The binder covers a patch of the bacterial UPF0235 protein A2W26_06695 made of several strands, a short loop and one face of a helix, where charged and hydrophobic side chains lie side by side. The binder is a nanobody. None of these designs has been made or assayed, so every structure and outcome is a prediction.

The target's sequence is: MCVGVRVSPSSSRVEVRGPYGERLKVALSAPPEDNRANHQLEEVLAEWLDVGREQVGVQAGHASRDKVVAFTGIDQAELRTRLERLLRERQERTGAR

The starting nanobody is: QVQLVESGGGLVQAGGSLRLSCAASGSISSNPVMGWYRQAPGKERELVAAIVFLGITLYADSVKGRFTISRDNAKNTVYLQMNSLKPEDTAVYYCNFRQYDDDDDDDDGIDYWGKGTPVTVSS

Co-folded model of the target and the binder:
């Protein structure tokens, strides 16, 4: 299963920023150079979605803010459920503002 | 600019149903994030439901299983089907429409809000 991701590298915070059109927006502290942002993205997505590091890989957009991340070895419905949980807290903040 | 028009609110007895609609017009992007929020008197506006990427739908715990969000892409319209209504669902319901500028790294999107449609659920 692939997920579109928009990355903000060199951020002061490492966090999910929320849905961003057809993509997940993620802030990372790593700079974009030498695949450091890509490695951090894979690591934090694995942690946030509770999957193994080998189950997450940047598949496209290695040099772009707009990336495609592939998830393997997890049921698609289960991944959707975990993404749902991850995003709900962020969208609740939109209402409070 | 985007204009949002909600409809379908009103007074209903507990256990009843309402269907809210929100039609968007104006300069609409190809993939906006759409949602419903509500605000009861003296409370903060809270998320009710949203449609995001990959067909993922989000619901507040208090409405899960009772409310269903859907959209009609051809009409730029989002709906909220509200079943098994309770007095605690009484609020003004707002449509939210978020659009993005891909050129801005710090852009979390621009939120457009409808004027709201009141829903009152009597016991």
């Amino acid at each position: 299963m692939c997920v579109g991701v928009r990355v903000s590298p060199s951020s002061s915070r490492v966090e999910v920023r929320g849905p961003y059109g057809e993509r997940l927006k993620v802030a990372l502290s790593a700079p974009p150079e030498d695949n450091r942002a890509n490695h951090q993205l894979e690591e934090v997505l694995a942690e946030w979605l509770d999957v193994g590091r080998e189950q997450v890989g940047v598949q496209a957009g290695h040099a772009s803010r707009d990336k495609v991340v592939a998830f393997t070895g997890i049921d698609q419905a289960e991944l959707r459920t975990r993404l749902e949980r991850l995003l709900r807290e962020r969208q609740e903040r939109t209402g409070a503002r | 600019q985007v204009q949002l028009v909600e409809s379908g609110g009103g007074l209903v007895q507990a256990g009843g149903s309402l269907r809210l609609s929100c039609a968007a017009s104006g300069s609409i992007s190809s993939n906006p994030v759409m949602g419903w929020y509500r605000q009861a008197p003296g409370k903060e506006r809270e998320l009710v439901a949203a449609i995001v990427f990959l067909g993922i739908t989000l619901y507040a715990d208090s409405v899960k299983g009772r409310f269903t969000i859907s959209r009609d892409n051809a009409k730029n319209t989002v709906y909220l089907q509200m079943n098994s209504l309770k007095p605690e669902d009484t609020a003004v319901y707002y449509c939210n429409f978020r659009q993005y500028d891909d050129d801005d790294d710090d852009d979390d999107g621009i939120d457009y809000w409808g004027k709201g449609t009141p829903v009152t659920v009597s016991s």

Residues are numbered sequentially along each chain, not by an antibody scheme. At the start, the binder's CDR1 meets the target around P19 and E22, CDR2 reaches from there to the helix running from R80 to E92, and the acidic CDR3 lies near the target's R6, K25 and R65. Each step alters the incumbent, the best design so far.

Does L54->M + D106->G reduce the binder's predicted affinity for the target? No, it leaves it about the same. In CDR2, methionine keeps leucine's backbone hydrogen bond to the target's R80 and adds contact with V3. In CDR3, glycine trades a faint touch on the target's K25 for a backbone hydrogen bond to R17. These contacts bring no clear net benefit, so the starting design remains the incumbent.

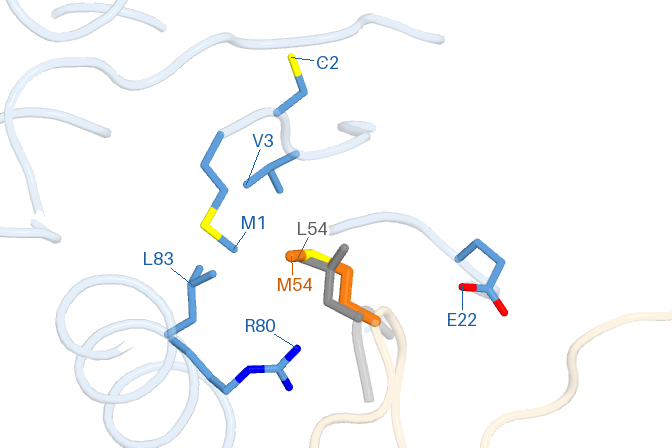
L54->M near the target's M1, V3 and R80, with the old side chain gray, the new one orange and target residues blue. In every panel, a dashed line is a polar contact in that particular model; the discussion ignores those that don't recur across predictions.

Good or bad for predicted binding: P32->Y + D102->P? Good. In CDR1, tyrosine brushes the target's G21 and E22, where proline had no steady contact, and the binder's neighboring N31 gains a hydrogen bond to the target's E22 backbone. In CDR3, the new proline keeps a backbone hydrogen bond to the target's R6 but gives up aspartate's bonds to Y20 and R65. Moving a proline may free one loop while stiffening the other, though neither substitution is isolated. Both enter the incumbent.

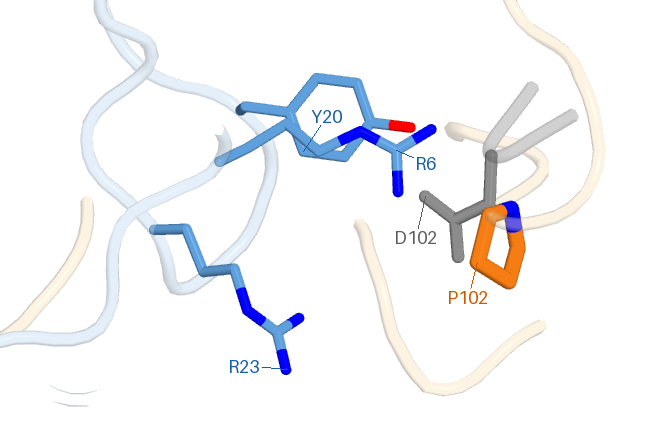
D102->P beside the target's R6, Y20 and R23.

Is binding expected to be lost with V52->M + L58->I? Yes, it declines sharply. In the incumbent's CDR2, V52 rests against the target's P19 and L58 against L87. The variant cannot be placed reliably on the target, so its contacts are unknown. A longer chain at 52 or a branch nearer the backbone at 58 may disturb the fit. The pair is dropped.

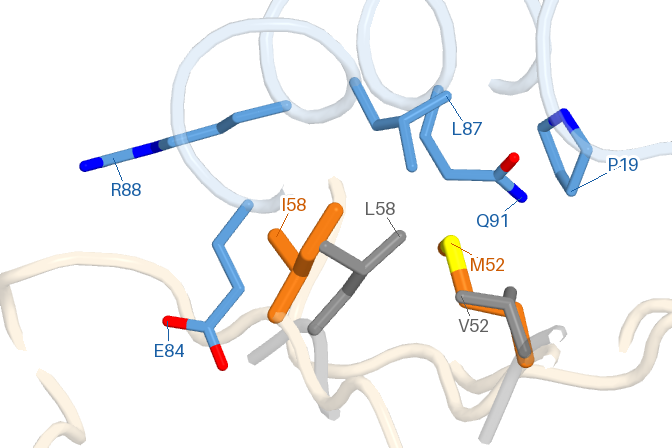
V52->M + L58->I with the target's P19, E84, L87 and Q91.

Does F53->L + D107->W lower the computed affinity? Yes, it lowers it. Leucine in CDR2 keeps phenylalanine's contacts with the target's P19, E22, R23 and L24 but falls short of L87. In CDR3, D107 only grazes the target's K25, whereas tryptophan lies against R17 and forms a backbone hydrogen bond to K25. The cost could come from the shorter reach or from removing an acid near basic residues. The incumbent stays.

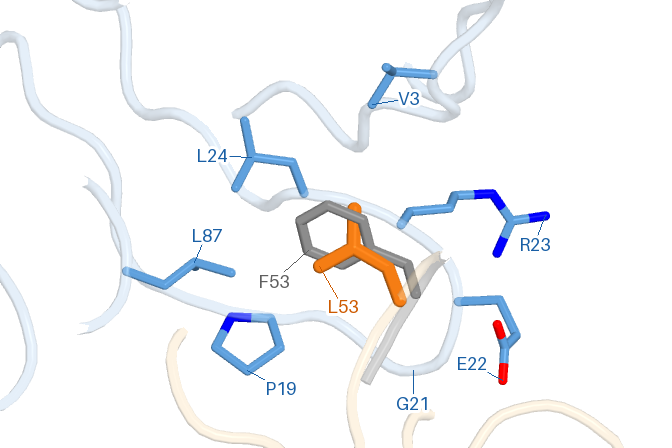
F53->L among the target's P19, E22, R23, L24 and L87.

Is L54->F + L58->T good or bad for modelled binding? Very bad. The binder's L54 sits against the target's M1 and V3 while its backbone bonds to R80, and the binder's L58 touches the target's L87. No trustworthy pose emerges once they are replaced. A rigid ring may crowd the first site, and threonine offers less hydrophobic surface to the second. Neither is kept.

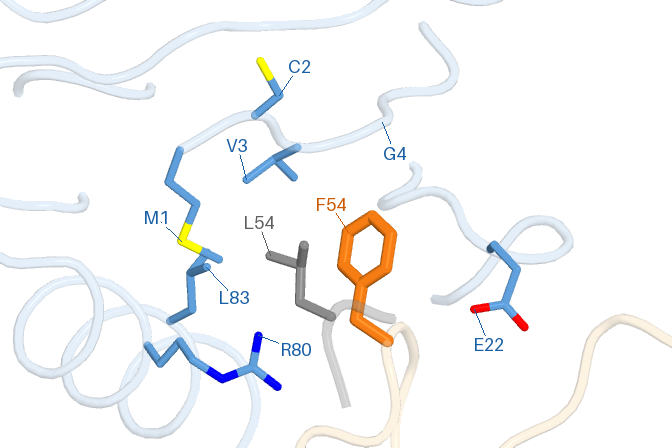
L54->F near the target's M1, V3 and R80.

Is predicted binding lost with V33->I + D108->E? No, it's gained. In CDR1, valine touches the target's G21, and isoleucine, one carbon larger, reaches P19 as well. The binder's N31 also settles against that glycine, although its Y100 loses a hydrogen bond to the target's P19 backbone. Neither acid at 108 makes steady contact, so a snugger CDR1 is the likelier explanation, though unproven. Both substitutions carry forward.

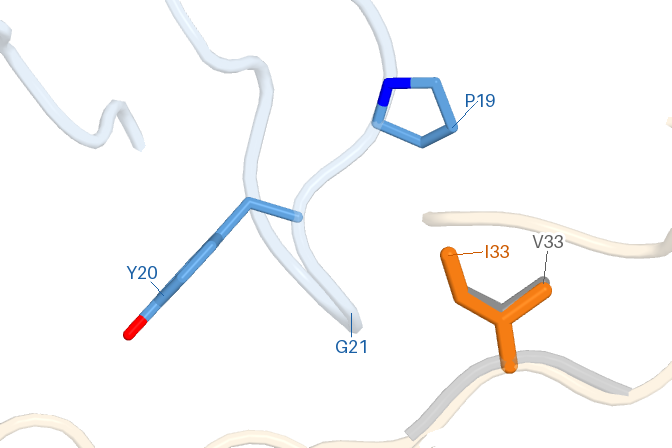
V33->I beside the target's P19, Y20 and G21.

Does S30->G + P102->Y reduce the expected affinity? Yes, it does. Glycine gives up serine's light touch on the target's E22. Tyrosine loses proline's backbone hydrogen bond to the target's R6 and merely skims D66, while the salt bridge from the binder's D61 to the target's R88 disappears. Proline restricts the backbone and may have been holding CDR3 in position. The incumbent is unchanged.

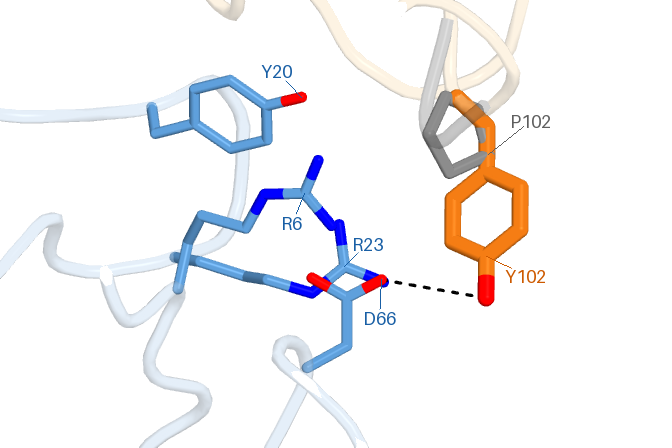
P102->Y with the target's R6, Y20, R23 and D66.

Good or bad for computed binding: I33->L + P102->V? Bad. Leucine touches the same target residues as isoleucine, P19 and G21. Valine makes no steady contact, so the bond to the target's R6 goes again, along with the salt bridge from the binder's D105 to the target's R65. That points toward CDR3, without clearing position 33. The pair is discarded.

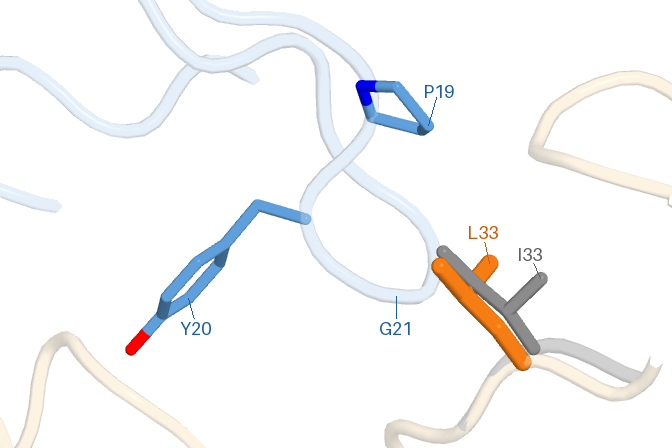
I33->L against the target's P19, Y20 and G21.

Does the model lose binding with F53->Y + D104->F? Yes, by a wide margin, and it finds no dependable pose. The binder's F53 nestles among the target's P19, E22, R23, L24, L83 and L87, where an added hydroxyl could be hard to accommodate. The binder's D104 bonds through its backbone to the target's R6, and phenylalanine there removes a negative charge beside an arginine. Either could be responsible, and the incumbent stands.

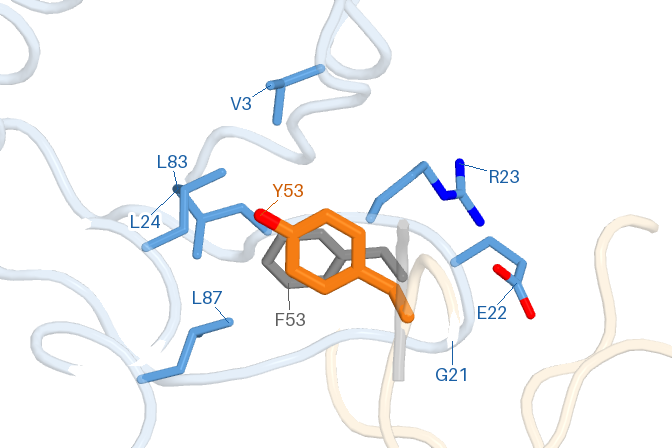
F53->Y among the target's E22, R23, L24, L83 and L87.

Does F53->I + T57->P weaken the predicted affinity? Yes, it weakens it. Isoleucine retains the target's E22, R23, L24 and L87 but loses P19 and L83. At 57, proline only grazes the target's E84, as threonine does. Isoleucine's shape may suit the pocket less well, or proline may strain CDR2. New hydrogen bonds elsewhere do not compensate, and neither substitution survives.

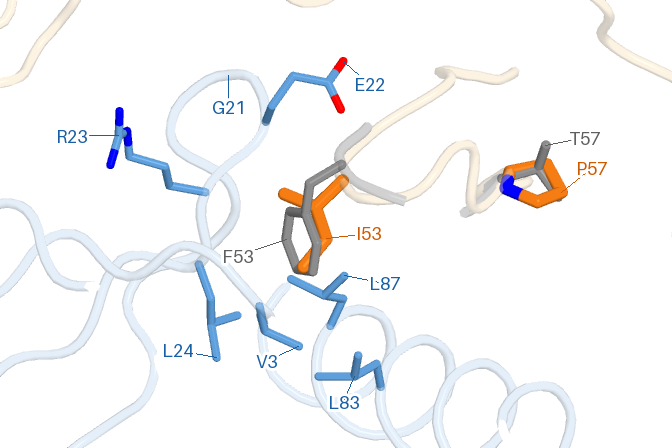
F53->I + T57->P with the target's E22, L24, L83 and L87.

For expected binding, is R98->H + Y100->Q good or bad? Bad. In CDR3, histidine replaces a like-charge encounter with the target's R97 by a packing contact, and other binder residues gain polar bonds to that arginine. Glutamine stays against the target's Y20 and hydrogen-bonds to the G21 backbone, where tyrosine laid a ring over both. Meanwhile the binder's N31 loses its bond to the target's E22, and its I33 leaves the target's G21. The looser hold on this loop seems to outweigh the gains, so the incumbent remains.

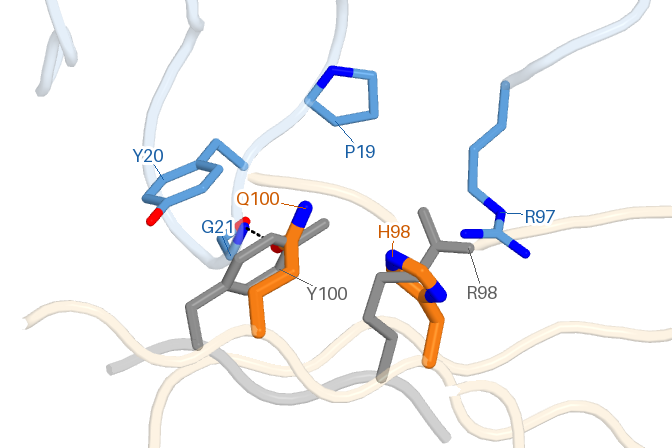
R98->H + Y100->Q with the target's P19, Y20, G21 and R97.

Is modelled binding lost with S30->D + Y32->I? Yes, it declines. Old and new CDR1 residues alike only brush the target, at E22 for position 30 and at G21 and E22 for position 32, so their contacts explain little. Aspartate may be unwelcome near a glutamate, and the binder's N31 does slip off the target's G21. The pair is set aside.

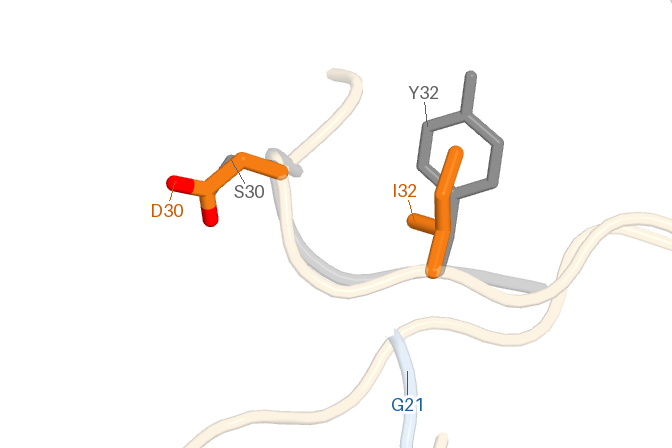
S30->D + Y32->I near the target's G21.

Does L54->E + Y59->E reduce the computed affinity? Yes, greatly. The pose shifts, and position 54 leaves the target's M1, V3 and R80. Its glutamate ends up backbone-bonded to the target's E22, with their negative charges close together. Position 59 has only a faint hold on the helix before and after. Putting a charge in a hydrophobic spot is a plausible cause, and the incumbent stays.

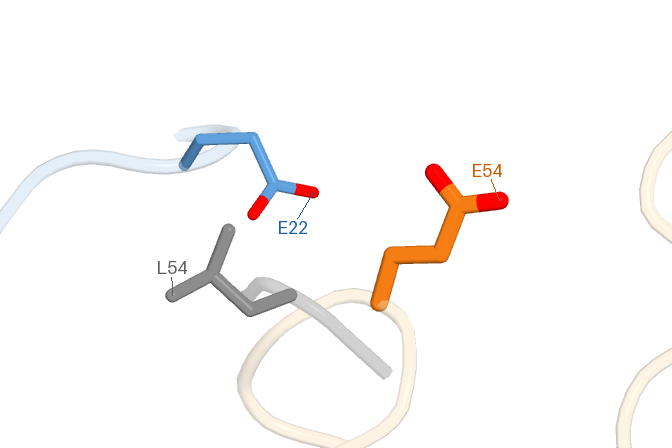
L54->E near the target's E22, with the old binder laid onto the new pose.

Good or bad for predicted binding: Y32->F + F53->G? Bad. Phenylalanine at 32 loses tyrosine's light contacts. Glycine at 53 has no side chain to fill the pocket and just skims the target's G21 and E22. The binder shifts, its N31 and I33 leaving the target's G21 while its framework Y37 engages the target's Q91 and T94. The emptied pocket probably matters more, and neither substitution is retained.

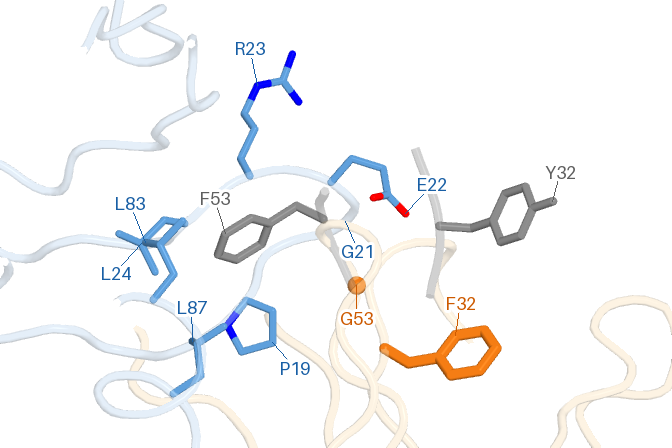
Y32->F + F53->G with the target's P19, G21, E22, L24 and L87.

Is binding expected to be lost with S29->R + F53->L? No, it's gained. Neither serine nor arginine at 29 makes steady contact. Leucine keeps the target's P19, E22, R23 and L24 but releases L83 and L87. The binder's I56 takes over from its L58 against the target's L87, and its N31 gains a hydrogen bond to the target's Y20 backbone. F53->L fared worse alongside D107->W in an earlier incumbent, so leucine appears acceptable in this setting but cannot be credited alone. This design becomes the incumbent.

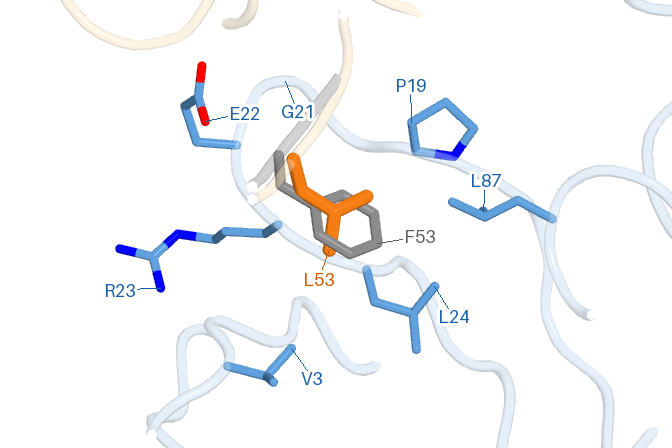
F53->L with the target's P19, E22, R23, L24 and L87.

Does L53->Y + Y100->H cut the predicted affinity? Yes, steeply. Tyrosine at 53 keeps the target's E22 and R23 but loses P19 and L24. Histidine at 100 bonds to the target's P19 backbone and touches Y20 and K25, abandoning G21. The pose moves, and the binder's N31 loses its hold on the target's Y20, G21 and E22. This second poor showing with tyrosine at 53 suggests the hydroxyl fits badly. The incumbent holds.

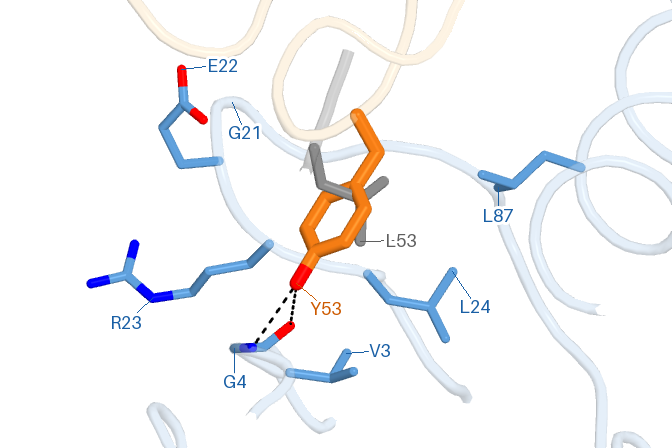
L53->Y among the target's G21, E22, R23, L24 and L87.

Is V52->G + P102->D good or bad for modelled binding? Very bad. Glycine loses valine's contact with the target's P19 and only grazes G21. Aspartate keeps the backbone bond to the target's R6 and adds a salt bridge to R23, yet that does not rescue the design. A gap at 52, a more flexible CDR3, or both may be responsible. The pair is dropped.

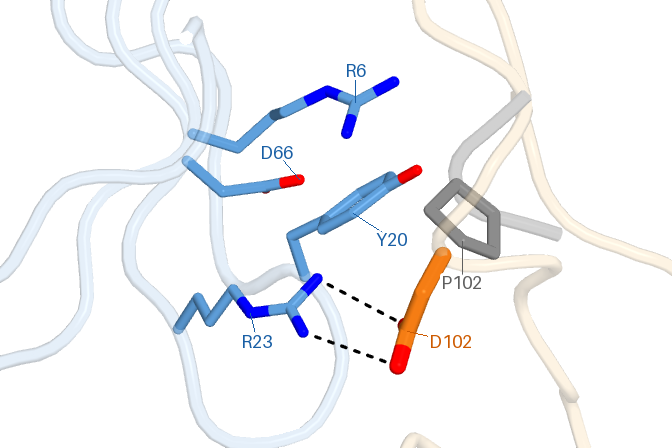
P102->D with the target's R6, Y20, R23 and D66.

The best design overall carries S29->R + P32->Y + V33->I + F53->L + D102->P + D108->E. It is predicted to bind far better than the start, with a confidently modelled interface.

Its sequence is: QVQLVESGGGLVQAGGSLRLSCAASGSIRSNYIMGWYRQAPGKERELVAAIVLLGITLYADSVKGRFTISRDNAKNTVYLQMNSLKPEDTAVYYCNFRQYDPDDDDDEGIDYWGKGTPVTVSS

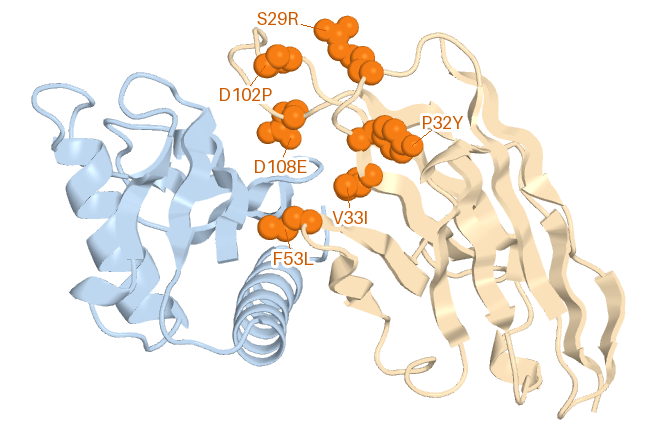
The final complex, with the target pale blue, the binder pale orange and side chains that differ from the start as orange spheres.

The predictions favor a close hold on the target's stretch from P19 to L24. The binder supplies it with N31 for hydrogen bonds to the target's backbone, isoleucine at 33 and tyrosine at 100 against the target's G21, valine at 52 against P19, and leucine or phenylalanine at 53. Aliphatic binder side chains at 54 and 56 cover the target's M1 and the helix around L83 and L87. In CDR3, proline at 102 suits the approach to the target's R6, and aspartate at 107 pairs with the target's R6 and R65.

Since substitutions came in pairs, the warnings are inferences. The predictions disfavor tyrosine or glycine at 53, methionine or glycine at 52, a ring or an acid at 54, and replacing the binder's L58, Y100 or P102. Above all, they favor keeping the fit around the target's P19 to L24, even when a substitution offers a new salt bridge elsewhere.